The target is an ester cyclase from Ktedonobacterales, or possibly one domain of it. Its site spans loops and a helical stretch, and is rich in acidic side chains.

Target sequence: MKKSELVRLLYEEVLNKGRLELLDELFAAQFVDHSTPEQPCGPAGVRQYIEELRRGFPDLRVVVEDVITEGEKLVVRTTWQGTHLGLYEGHEPDGRQALRSMIQIFVVRDGRLSEEWNEGEGLLDS

Starting binder, 84 residues: MSLLEQLEAAEEIDPEVFRRYLAEVYENSEADPEEGIRALGSIIGLLRRARKRGQDTEELVAEYHEMRARLEERQRRREQQRQQ

This minibinder faces the site with helices 3 and 4. All structures here are computed, and every verdict on binding is a prediction from a modelled interface, not a measurement.

## Position 61

Q: What does V61P do in binder helix 4?

A: Predicted binding is about the same, so the starting design remains the running best. Valine packs against target P37 and E38. Proline keeps only E38, which binder L47 now also meets.

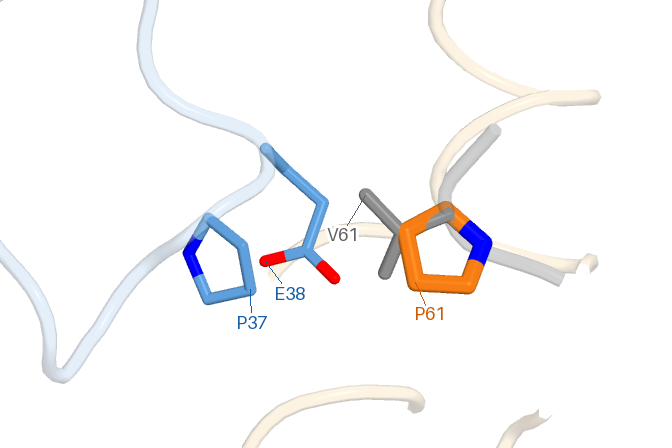
V61P beside target P37 and E38, with the old side chain gray, the new one orange and target residues blue. The close-ups each come from a single predicted structure, whose polar contacts are dashed; the text goes by what most predictions agree on, which may be fewer bonds.

## Position 63

Q: What happens when E63D shortens an acid in helix 4?

A: It is predicted to boost binding and becomes the running best. Neither side chain steadily touches the target. Binder L47 gains packing against target E38, so the benefit may be indirect.

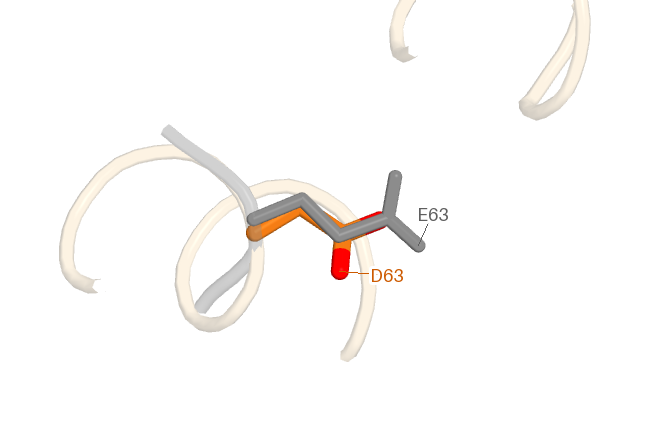
E63D, with no target residue near enough to draw.

## Position 41

Q: How does G41H fare in helix 3?

A: The variant is far less likely to bind, by the model, and is dropped. Glycine just grazes target E52, E89 and G90. Histidine leaves no reliable pose, suggesting there is little room for a ring.

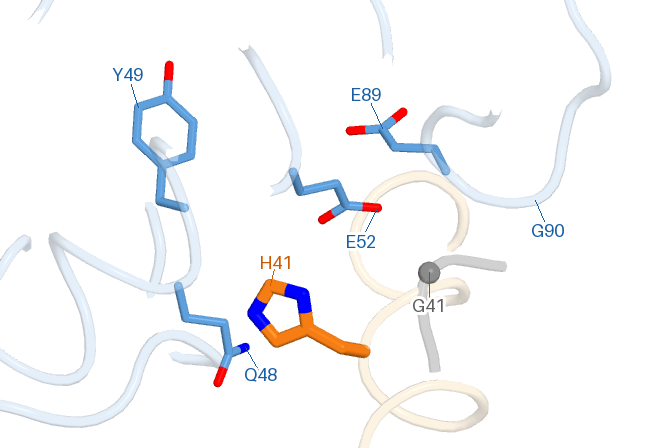
G41H laid onto the earlier pose, with target Q48, Y49, E52, E89 and G90.

## Position 41 again

Q: What about the flexible, positive G41R?

A: Predicted binding falls sharply, and glycine stays. Arginine packs against target E52, but binder R38 loses target L87 and E92, and binder R48 loses its salt bridge to target D125. The added bulk probably disturbs the fit.

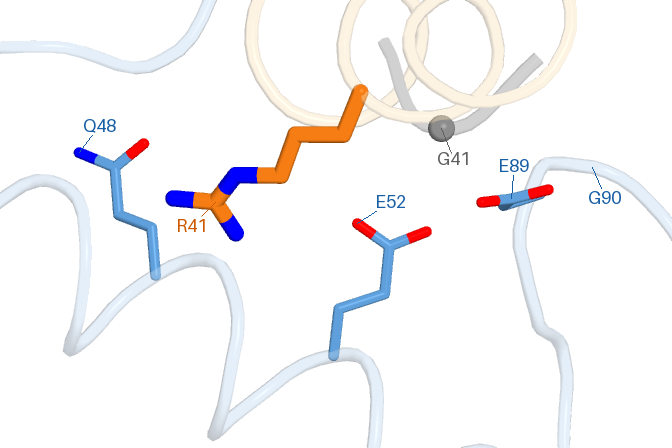
G41R with target Q48, E52, E89 and G90.

## Position 52

Q: What follows from K52L in helix 3?

A: This substitution is predicted to diminish binding and is not kept. Lysine donates a hydrogen bond to the backbone of target G120, which leucine's side chain cannot do. Nearby contacts also rearrange, with binder V61 losing target P37.

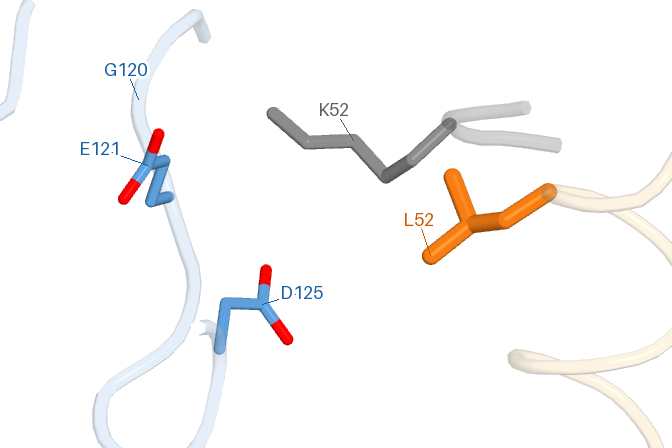
K52L with target G120, E121 and D125.

## Position 47

Q: What does swapping isomers with L47I do in helix 3?

A: The model makes binding far less likely, so leucine stays. Leucine packs against target E38, while isoleucine yields no dependable pose. Branching close to the backbone may suit this helical position poorly.

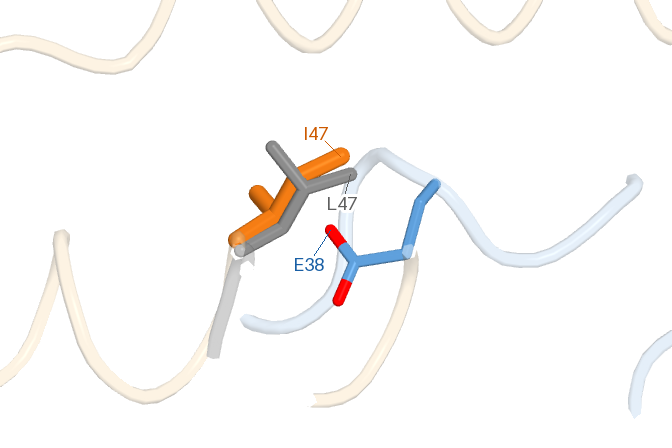
L47I laid onto the earlier pose, with target E38.

## Positions 47, 48 and 64

Q: How do L47F, R48P and Y64R fare together?

A: They are predicted to diminish binding greatly and are discarded. Binder L47 and Y64 normally pack against target E38, and binder R48 forms salt bridges with target E89 and D125. The variant has no convincing pose. Proline removes a charge and may break helix 3, but the blame cannot be separated.

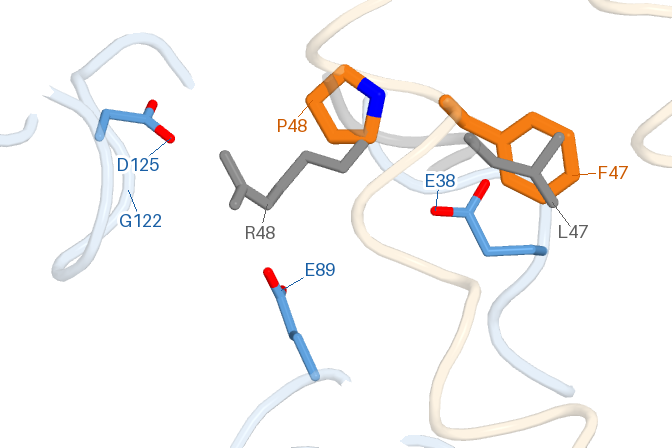
R48P and L47F laid onto the earlier pose, with target E38, E89, G122 and D125.

## Position 48

Q: What does R48Y do alone?

A: Binding is again far less likely, by the model, and arginine stays. Neutral tyrosine cannot replace the salt bridges to target E89 and D125, which may be why no trustworthy pose emerges.

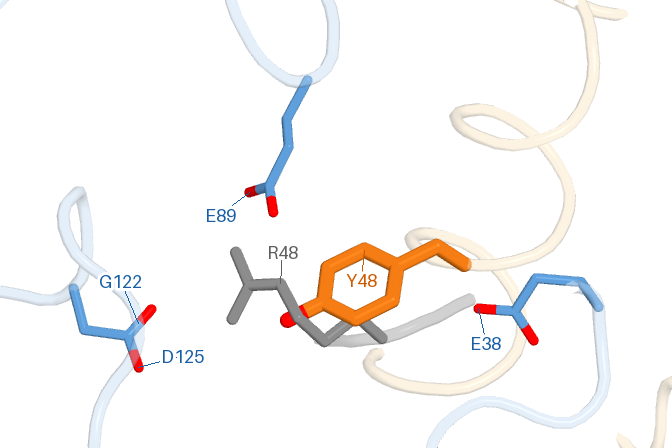
R48Y with target E38, E89, G122 and D125.

## Position 61 again

Q: What comes of adding one carbon with V61I?

A: Predicted binding drops steeply, so valine stays. Isoleucine still packs against target P37 and E38, but binder R48 trades target D125 for E38, and binder R49 loses its salt bridge to target E89. The larger side chain may nudge the interface out of alignment.

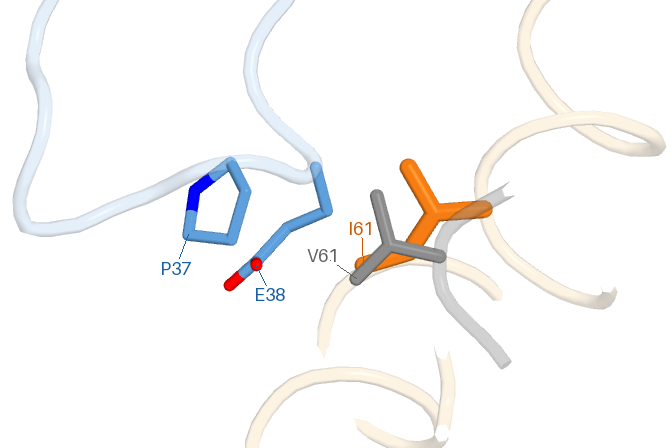
V61I with target P37 and E38.

## Positions 37, 44 and 45

Q: What do I37H, I44R and G45R do along helix 3?

A: Together they are predicted to boost binding, giving a new running best. Binder I44 and G45 only brush the target. Now R44 forms a salt bridge with target E52, while R45 packs against target E89 and H91 and hydrogen-bonds to the E89 backbone and to H91. Binder position 37 has no steady contact before or after. Long, positive side chains plausibly suit this acidic patch, though no substitution is tested alone.

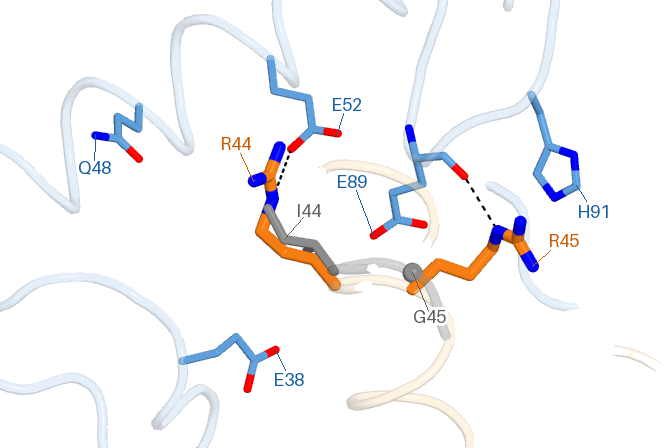
I44R and G45R with target E38, Q48, E52, E89 and H91.

## Positions 37, 42 and 47

Q: What is the effect of H37L, S42F and L47A?

A: This variant is less likely to bind, by the model, and is set aside. Alanine gives up most of leucine's packing against target E38, while L37 and F42 add no firm contact. Binder R38 also loses target G90 and E92. Any of the substitutions could contribute.

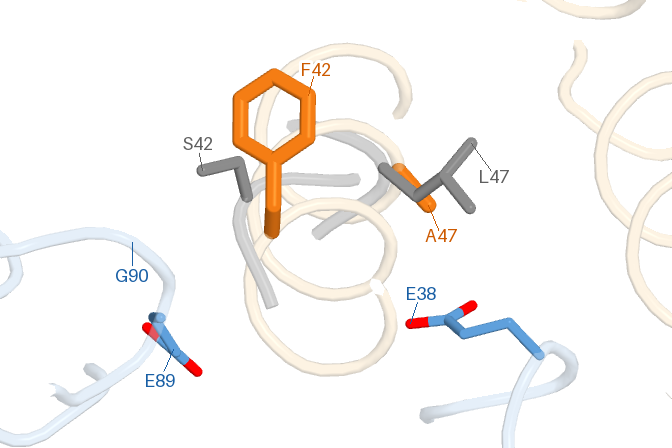
S42F and L47A with target E38, E89 and G90.

## Position 48 again

Q: How does the hydrophobic R48L fare?

A: It is predicted to diminish binding severely and is dropped. The salt bridges to target E89 and D125 vanish, and the binder adopts a different pose, with leucine against target L99, R100 and S101. As with tyrosine, the missing charge seems to matter.

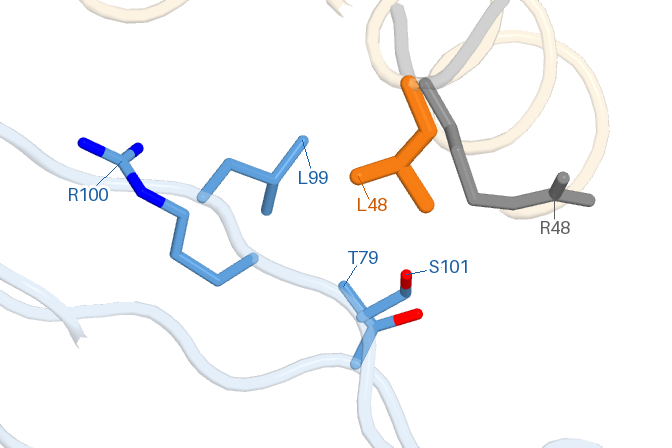
R48L with the old binder laid onto the new pose, beside target T79, L99, R100 and S101.

## Position 47 again

Q: What does introducing a charge with L47R do?

A: Predicted binding hardly changes, and the running best stands. Arginine keeps the packing against target E38, adds a salt bridge to it, and reaches target P37 and the S35 backbone. However, the pose shifts: binder R38 loses target G90 and E92, and binder R45 loses its bond to the target E89 backbone. Gains and losses appear to cancel.

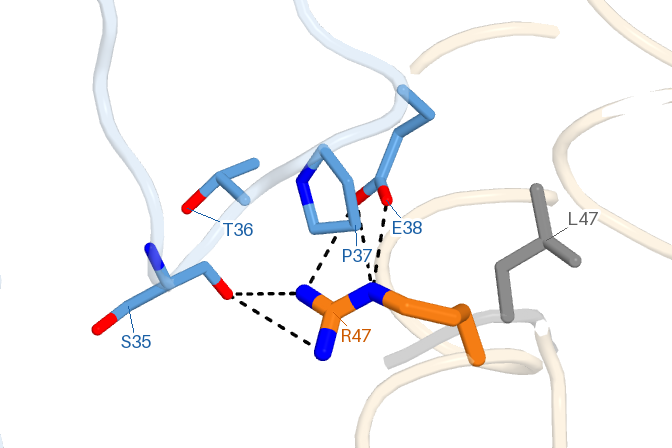
L47R with target S35, T36, P37 and E38.

## Position 51

Q: What happens with R51S in helix 3?

A: The model predicts weaker binding, so arginine stays. Serine still touches target P37 but cannot form arginine's salt bridge with target E38. Binder R48 also loses target D125, and binder H65 its bond to the target P37 backbone. R51 may therefore help position its neighbors.

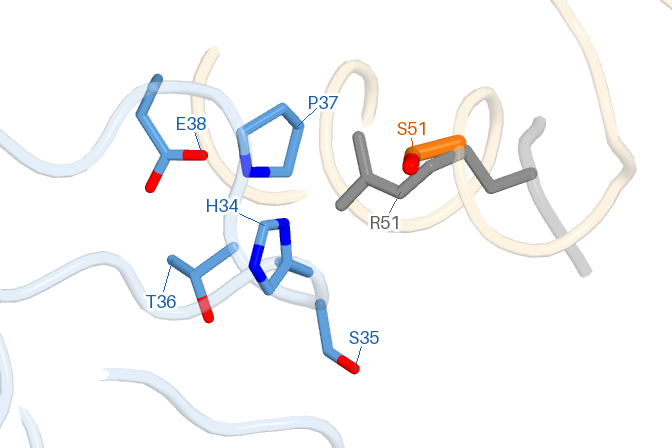
R51S with target H34, S35, T36, P37 and E38.

## Position 49

Q: What does reversing a charge with R49E do in helix 3?

A: The variant is more likely to bind, by the model, and becomes the running best. Binder R49 has had no steady target contact since the substitutions at 37, 44 and 45, and glutamate makes none either. The contacts do not explain the gain, though an acid might stabilize this arginine-rich helix.

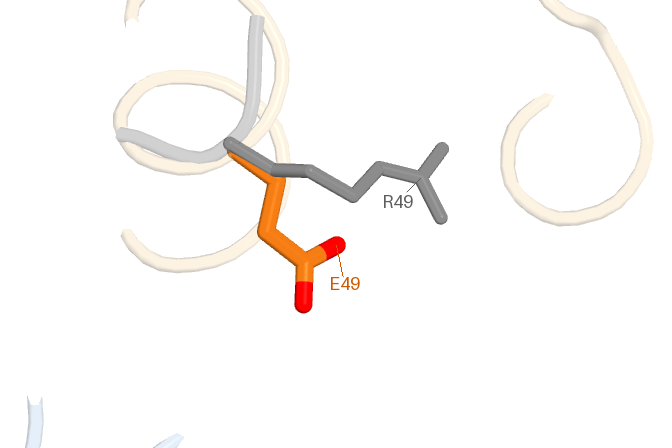
R49E, with no target residue near enough to draw.

## Position 42

Q: What does S42T do in helix 3?

A: It leaves predicted binding about level and is not carried forward. Serine and threonine both merely skim target E89 and G90, so the extra methyl seems to offer little.

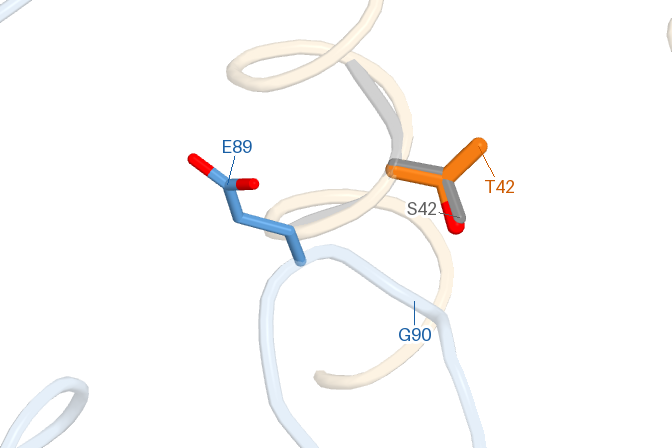
S42T with target E89 and G90.

## Position 37

Q: How does H37R fare?

A: The model sees little difference in binding, and histidine stays. In the current running best, binder H37 packs against and hydrogen-bonds to target R55. Arginine makes no steady contact, suggesting that this pairing contributes little.

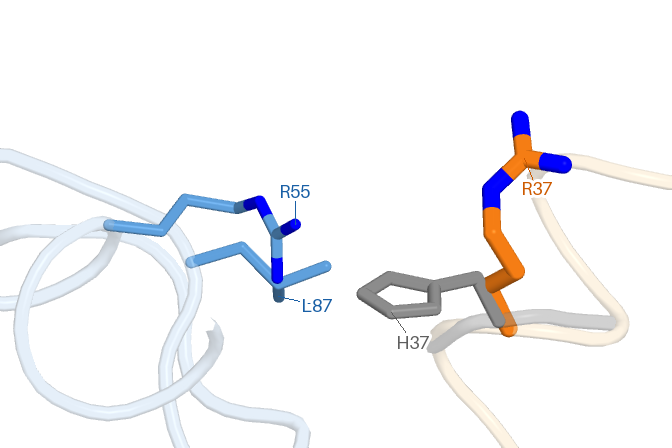
H37R with target R55 and L87.

## Position 41 revisited

Q: What does the hydrophobic G41L do?

A: It is predicted to diminish binding greatly, so glycine stays. Leucine packs against target E52, L87 and E89, while binder R38 loses target G90. Histidine, arginine and leucine differ chemically yet all fare poorly here, which points to size as the problem.

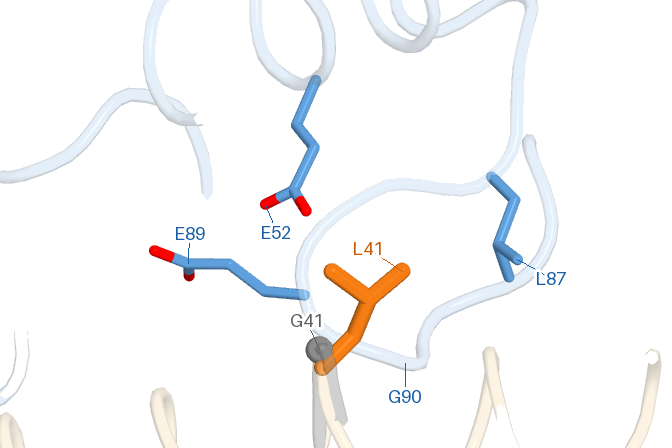
G41L with target E52, L87, E89 and G90.

## What the target wants

The overall best design carries I37H, I44R, G45R, R49E and E63D. It is predicted to bind far better than the start, with a confidently modelled interface.

Final sequence: MSLLEQLEAAEEIDPEVFRRYLAEVYENSEADPEEGHRALGSIRRLLREARKRGQDTEELVADYHEMRARLEERQRRREQQRQQ

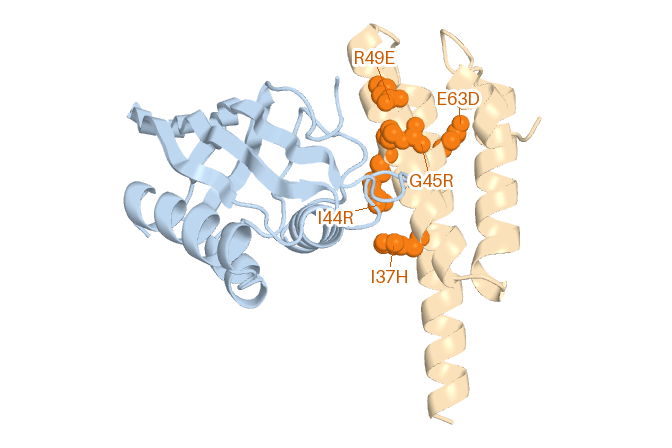
The final complex, with the target pale blue, the binder pale orange and side chains changed from the start as orange spheres.

The predictions favor long, positive side chains along binder helix 3, facing the target's acids. Binder R48 pairs with target E89 and D125, and R51 with target E38; replacing either is costly. Binder R38 pairs with target E92, and K52, where leucine fares worse, with target D125. Binder R44 and R45, favored as part of a group, reach target E52 and the E89–H91 loop.

Around target P37 and E38, the model favors closely fitted packing from binder L47 and V61, supported by Y64 and H65, while binder R68 hydrogen-bonds to target Q48. Away from direct contact, it prefers glutamate at binder position 49 and aspartate at 63. Binder positions 37 and 42 tolerate some change.

The predictions argue against bulk at binder position 41, isoleucine at 47 or 61, and new contacts that come at the expense of the existing salt bridges.